The target is a NUDIX hydrolase from Bacillales.

Target sequence: MITKIGAAIINEGKLLVVSKKKHPDQYMLPGGKPENGENEIGTLKRELFEELQIEVTSHEKLGTYRTTSMFDDEELHLTVYLTEIEGQPTPSSEIDAFQWISIEDEEACADFGSGIRHFTLPLLRERMSS

Starting binder sequence: SEEEEEEEDEELLSLLDDEDLEVDEVNRKIYRILRAKMRRLRARGASEREMRRQMRRLNRKLRAKYEKYAEAKGIDADKSMDWDEYKEMFNPF

Predicted complex (target, then binder):
Amino acid sequence: MITKIGAAIINEGKLLVVSKKKHPDQYMLPGGKPENGENEIGTLKRELFEELQIEVTSHEKLGTYRTTSMFDDEELHLTVYLTEIEGQPTPSSEIDAFQWISIEDEEACADFGSGIRHFTLPLLRERMSS
Amino acid sequence: SEEEEEEEDEELLSLLDDEDLEVDEVNRKIYRILRAKMRRLRARGASEREMRRQMRRLNRKLRAKYEKYAEAKGIDADKSMDWDEYKEMFNPF
Repeated sequence: MITKIGAAIINEGKLLVVSKKKHPDQYMLPGGKPENGENEIGTLKRELFEELQIEVTSHEKLGTYRTTSMFDDEELHLTVYLTEIEGQPTPSSEIDAFQWISIEDEEACADFGSGIRHFTLPLLRERMSS
Repeated sequence: SEEEEEEEDEELLSLLDDEDLEVDEVNRKIYRILRAKMRRLRARGASEREMRRQMRRLNRKLRAKYEKYAEAKGIDADKSMDWDEYKEMFNPF
């Protein structure tokens, strides 16, 4: 089983997504895998600082996206936190670029990770309309 | 047929035969290969079960080929490529 922590960072109705240098045409939520016995919040804070040079000022667990890999029987569990930040996102370490994508108007496309397309965008849209 | 699928896989894998490729070029080609295969399977109306079978087969061949490339370059195959993130990207359902 693969466990990842992802950040849903919102500014003016847009969601922050990042691409990595290893596959720069593919966008995912910023975040990563827990290390060294970290809990989820520890992972969230460390990854956002390492990847984007930003500080977490608040966090709210939105839920966990669960899917089975297309390539084997391994499960992927992506836990997403609605995250408020201080600082301006500045790509560093493994990150190639970032985009702000419209939560309400962005069409699901193959260039966005399934955690964005199938979980995070739908959930945020539902939250914003209630 | 299985023969056509194997020929397609070998055609796609041949994109990695250039020994002089840099790591970032290999990474982009691996992504393109996987995406092209998935698109072709979707165009043929492949079931989810068939998609999983075909993508698993191609991925195993790609990983084997990348491991040989990484060894030849003296780099760590697991650190130079994040296979787990590809799993997140290539969920077509």

All structures and binding effects described here are computed predictions, not measurements.

## Candidate 1: Y86E

The binder's Tyr86, in helix 4, rests against target His23. How does binding shift, if at all, with Y86E?

Predicted binding falls sharply, and no reliable bound arrangement emerges. Trading the ring for a charge may unsettle this particular interface, but there are no dependable new contacts to explain how. The starting binder remains the parent sequence.

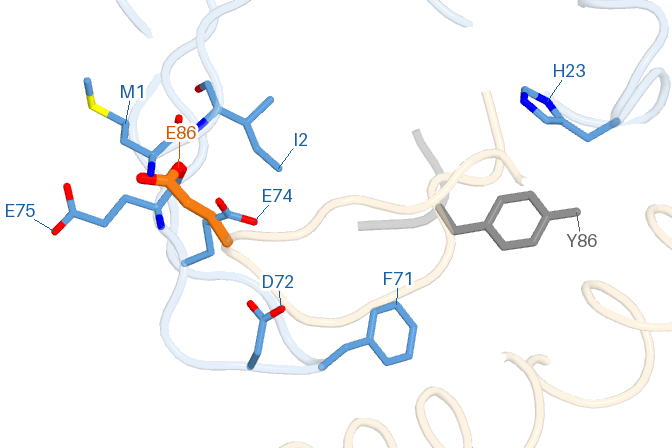
Y86E overlaid on the earlier pose near target His23, Phe71 and Asp72, with the old side chain gray, the new one orange and target residues blue. Here and below, any dashes link polar atoms that lie close in one sampled model; the discussion ignores those that don't recur across predictions.

## Candidate 2: K87M

Binder Lys87, in helix 4, touches target Ile2, Ser69 and Phe71 and forms salt bridges with Asp72 and Glu74. Does K87M hurt binding?

No, the prediction is essentially neutral. Methionine lies against target Ile2, Ser69 and Glu74, suggesting that packing can stand in for the salt bridges. Lysine stays.

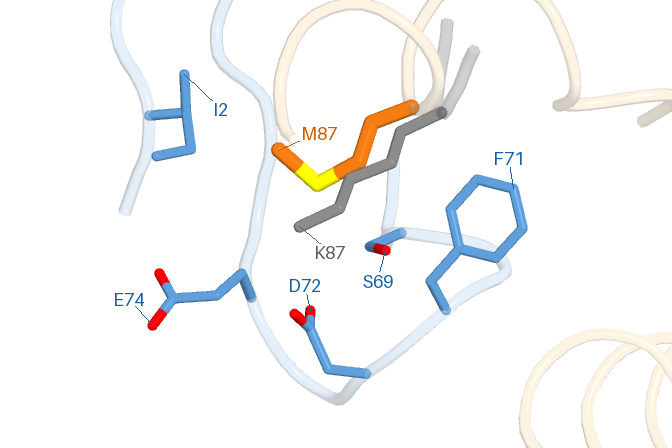
K87M among target Ile2, Ser69, Phe71, Asp72 and Glu74.

## Candidate 3: M81V

Met81, in a binder loop, has no lasting target contact. How would binding respond to M81V?

It is predicted not to shift. Valine makes no lasting contact either, which may explain why, although some polar contacts rearrange elsewhere. The change is dropped.

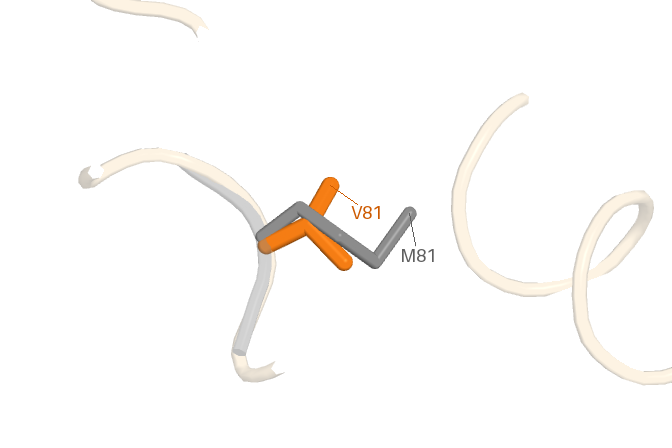
M81V, with the old binder overlaid on the new pose and no target residue nearby.

## Candidate 4: K87Y

If K87Y removes the binder lysine's salt bridges to target Asp72 and Glu74, does binding go down?

No, modelled binding holds steady. Tyrosine touches all the same target residues and hydrogen-bonds to Asp72, plausibly making up for the lost charge. Lysine again stays.

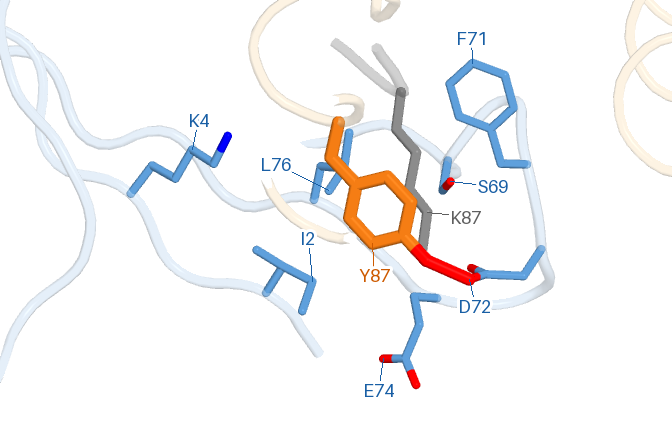
K87Y beside target Ile2, Ser69, Phe71, Asp72 and Glu74.

## Candidate 5: N59Y

Binder Asn59, in helix 3, sits against target Phe71. Is N59Y expected to enhance or reduce affinity?

It is expected to enhance it. Tyrosine keeps the contact, and its ring probably suits phenylalanine better than a small polar amide does. Elsewhere, binder Tyr31 and Arg56 gain hydrogen bonds to target Asp25 and the Met70 backbone, respectively. N59Y enters the parent sequence.

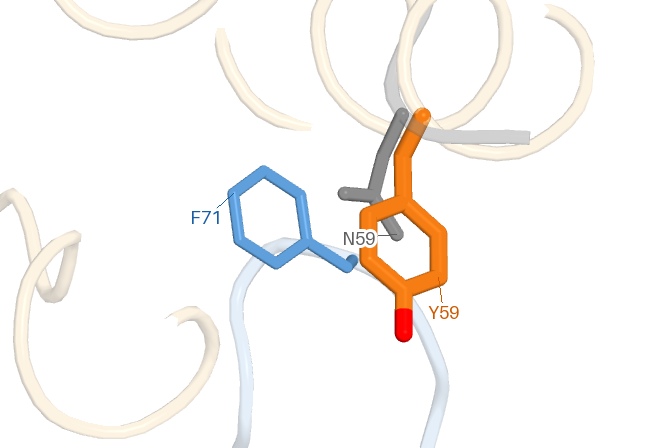
N59Y beside target Phe71.

## Candidate 6: Y86E

In the new parent sequence, Tyr86 only grazes target Phe71. How does binding shift with Y86E in this setting?

Predicted binding doesn't shift. Glutamate hydrogen-bonds to target His23. The contrast with the first candidate suggests that binder Tyr59 steadies the interface enough to tolerate this change, which is not kept.

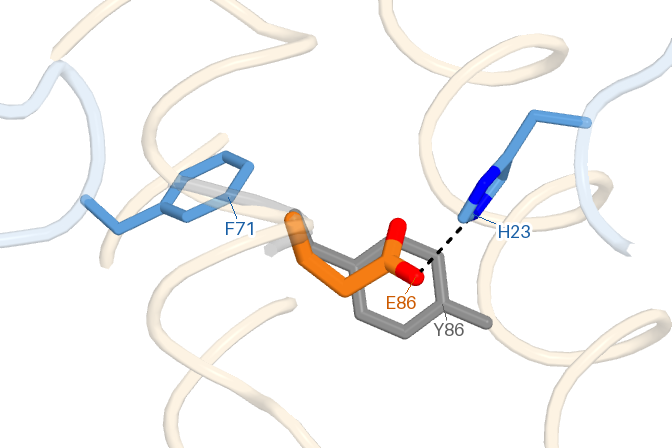
Y86E near target His23 and Phe71.

## Candidate 7: Y86L

Y86L puts leucine in place of the same binder ring at the edge of target Phe71. Does it hurt binding?

No, it is predicted to help. Leucine settles against Phe71, so a compact hydrophobic side chain seems to fit better here, even though binder Tyr31 loses its hydrogen bond to target Asp25. Y86L joins N59Y in the parent sequence.

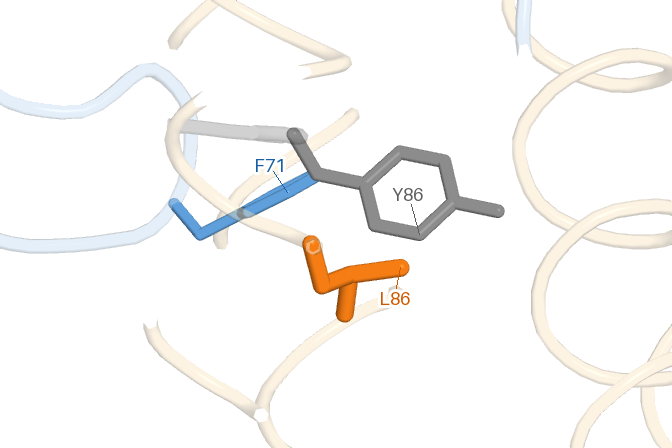
Y86L beside target Phe71.

## Candidate 8: M55W

Binder Met55, in helix 3, contacts target Met70 and Phe71. How would binding shift with M55W?

It is predicted to weaken. Tryptophan reaches both residues, but the binder repositions, and its Leu34 and Asp84 lose contact with target Phe71 and Ile2, respectively. The rigid ring is probably too bulky for this space. Methionine stays.

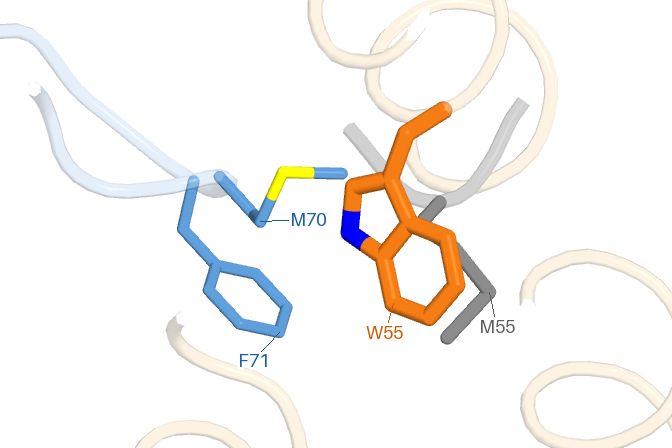
M55W against target Met70 and Phe71.

## Candidate 9: M38Y

Binder Met38, in helix 2, leans on target Met70. If M38Y is introduced, does binding go down?

Yes, computed binding drops. Tyrosine instead touches target His23 and hydrogen-bonds to Gln26. The large polar ring may fit poorly beside Met70, and its new contacts apparently fail to compensate. The change is dropped.

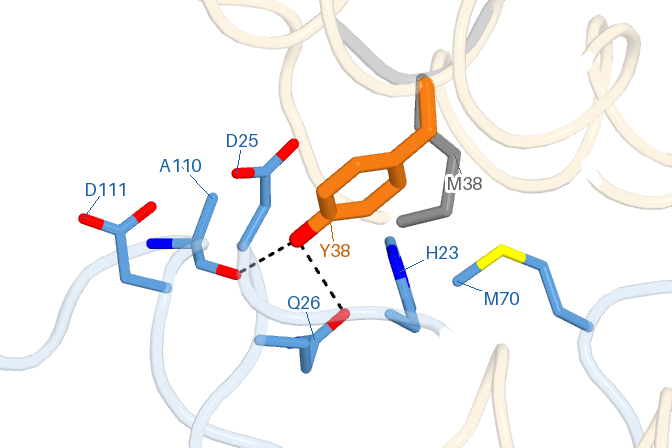
M38Y with target His23, Gln26 and Met70.

## Candidate 10: M51R

Binder Met51, in helix 3, also meets target Met70. Is M51R expected to raise or lower affinity?

It is expected to do neither. Arginine only brushes Met70, while binder Arg28 and Arg35 gain contacts with target Pro24 and Ala110, respectively, perhaps offsetting the loss. The parent sequence stands.

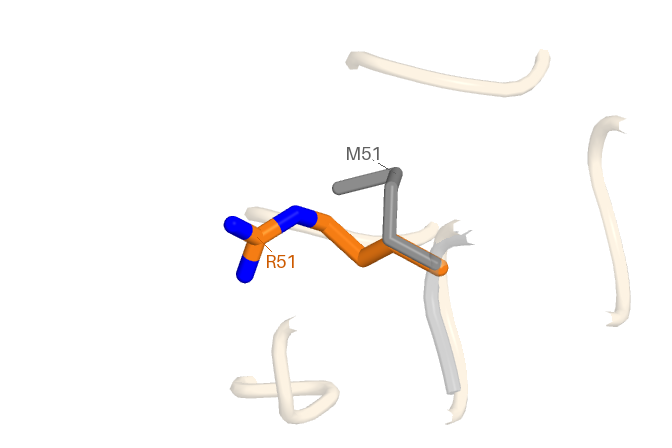
M51R, with the old binder overlaid on the new pose and no target residue close enough to draw.

## Candidate 11: E85D

Binder Glu85, in helix 4, pairs with target Lys22 but lies near the like charge of target Glu94. Which way, if any, does E85D move binding?

Predicted binding moves upward. Aspartate forms salt bridges with target Lys4 and Lys20, hydrogen-bonds to His23, and nestles against His23 and Met28. The shorter side chain probably holds its negative charge in more favorable surroundings. E85D is carried forward.

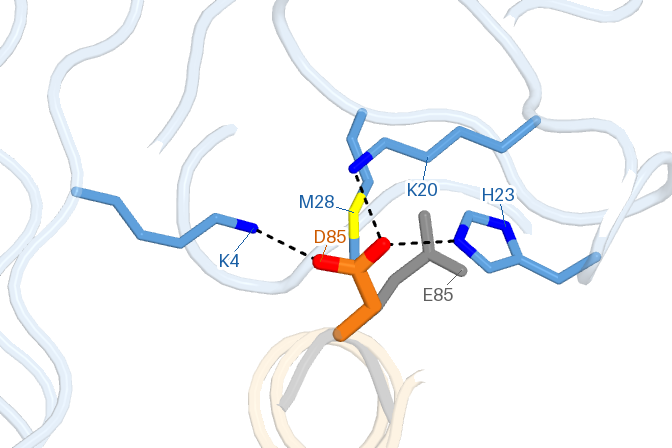
E85D among target Lys4, Lys20, His23 and Met28, with the old binder overlaid on the new pose.

## Candidate 12: V26A

Binder Val26, in helix 2, makes no persistent contact with the target. Does binding suffer with V26A?

No, the computed effect is about neutral. Alanine also stays clear of the target, so trimming this side chain likely costs the interface little. Valine is retained.

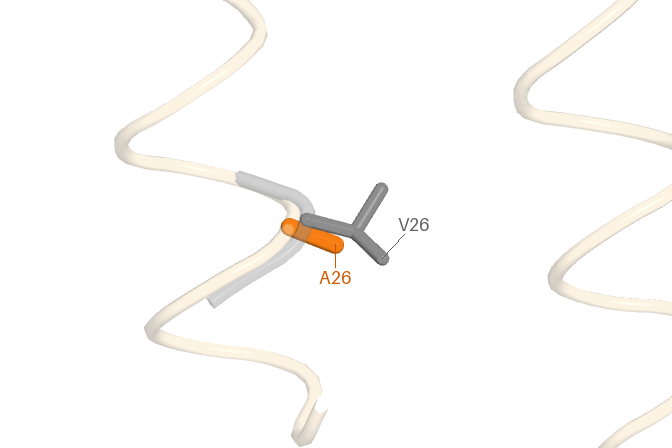
V26A, with no target residue in range.

## Candidate 13: R35K

Binder Arg35, in helix 2, forms a salt bridge with target Asp111, touches Ala110, and hydrogen-bonds to Gln26 and the Ala110 backbone. What would R35K do to binding?

Binding is predicted to stay about level. Lysine keeps only the salt bridge, suggesting that arginine's other contacts add little. The parent sequence keeps arginine.

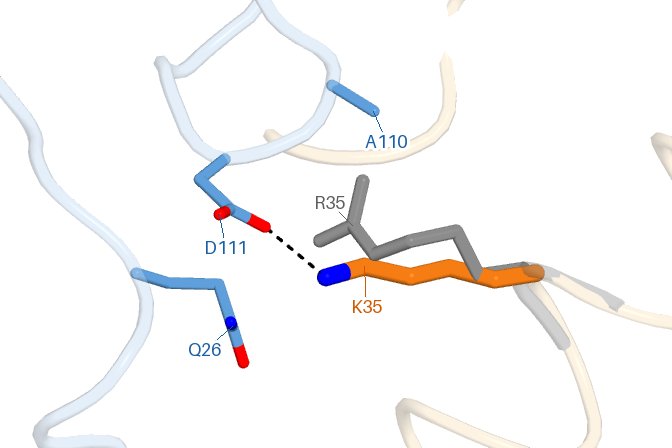
R35K near target Gln26, Ala110 and Asp111.

## Candidate 14: D9N

Binder Asp9, in helix 1, has no regular partner on the target. If D9N removes its charge, does binding fall?

No, it holds steady in the prediction. Asparagine finds no partner either, and the position is probably too remote for this charge to matter. Aspartate stays.

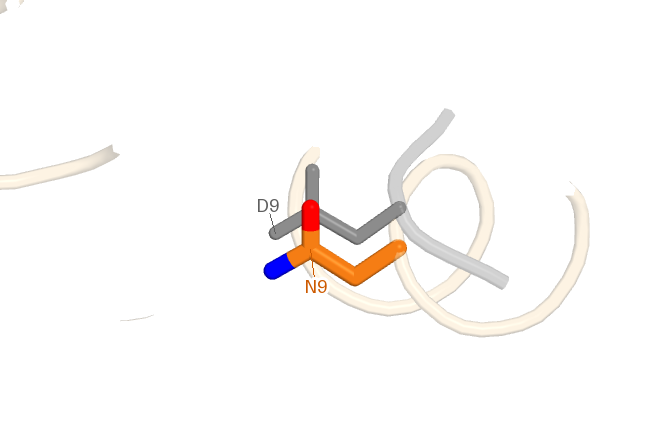
D9N, with no target residue nearby.

## Candidate 15: M38L

Binder Met38 still rests on target Met70. Should M38L be expected to enhance or reduce affinity?

Neither is expected. Leucine scarcely reaches Met70, and binder Met51 loses its contact there too. That suggests tyrosine's earlier penalty came from bulk or polarity more than from lost Met70 contact. Methionine stays.

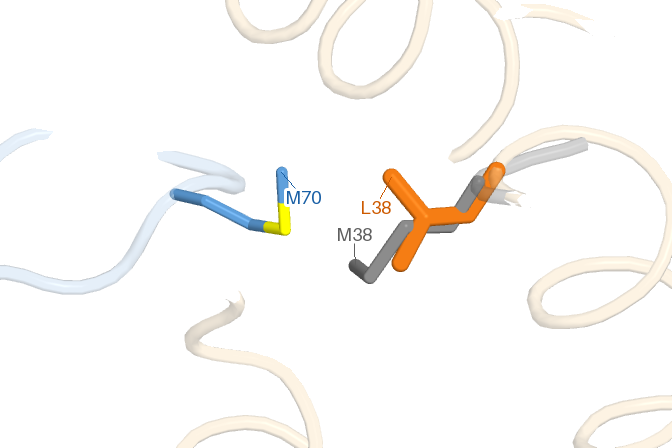
M38L beside target Met70.

## Candidate 16: D82E

Asp82, in a binder loop, skims target Lys20 and Lys22. Does binding shift at all with D82E?

Modelled binding stays about the same. Glutamate reaches target Lys22 and His23 and forms a salt bridge with Lys22, but it also approaches target Glu94, whose repulsion may cancel the gain. The change is not kept.

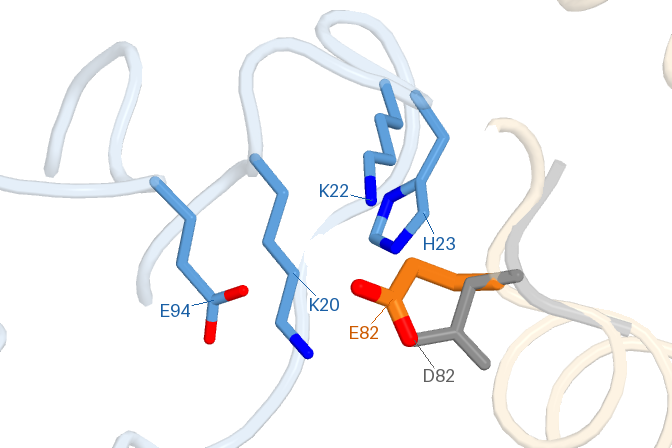
D82E near target Lys20, Lys22, His23 and Glu94.

## What the target asks of a binder

The best design overall carries N59Y/E85D/Y86L. It is predicted to bind far better than the starting binder, with a confidently modelled interface.

Final sequence: SEEEEEEEDEELLSLLDDEDLEVDEVNRKIYRILRAKMRRLRARGASEREMRRQMRRLYRKLRAKYEKYAEAKGIDADKSMDWDDLKEMFNPF

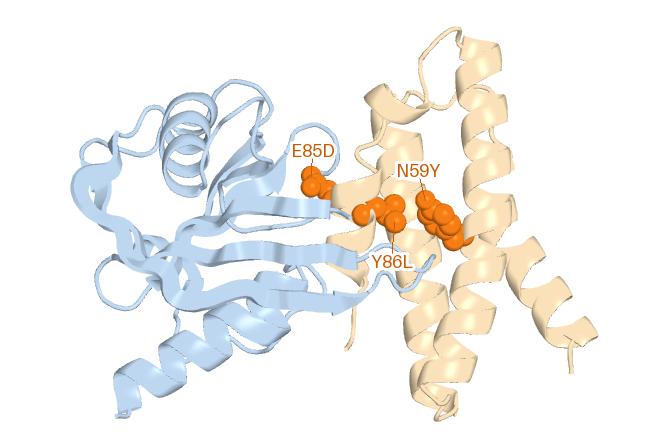
The final complex, with the target pale blue, the binder pale orange and the N59Y/E85D/Y86L side chains as orange spheres.

The predictions favor a well-fitted hydrophobic cluster around target Phe71: an aromatic ring at binder position 59 and a compact aliphatic side chain at 86, alongside binder Leu34, Met55 and Phe90. They also favor a short acidic residue at binder position 85, within reach of target Lys4, Lys20 and His23.

Binder Arg56, Asp84 and Glu88 form salt bridges with target Asp73, Lys33 and Lys4, respectively, though no candidate tests their importance. Binder position 35 accepts arginine or lysine opposite target Asp111, and position 87 tolerates lysine, methionine or tyrosine.

The predictions disfavor bulky rings at binder positions 38 and 55, beside target Met70, where methionine serves well and leucine is also tolerated at 38. Glutamate at binder position 86 is very costly in the starting design and merely neutral with Tyr59 present, so a change is best judged in the sequence that will carry it.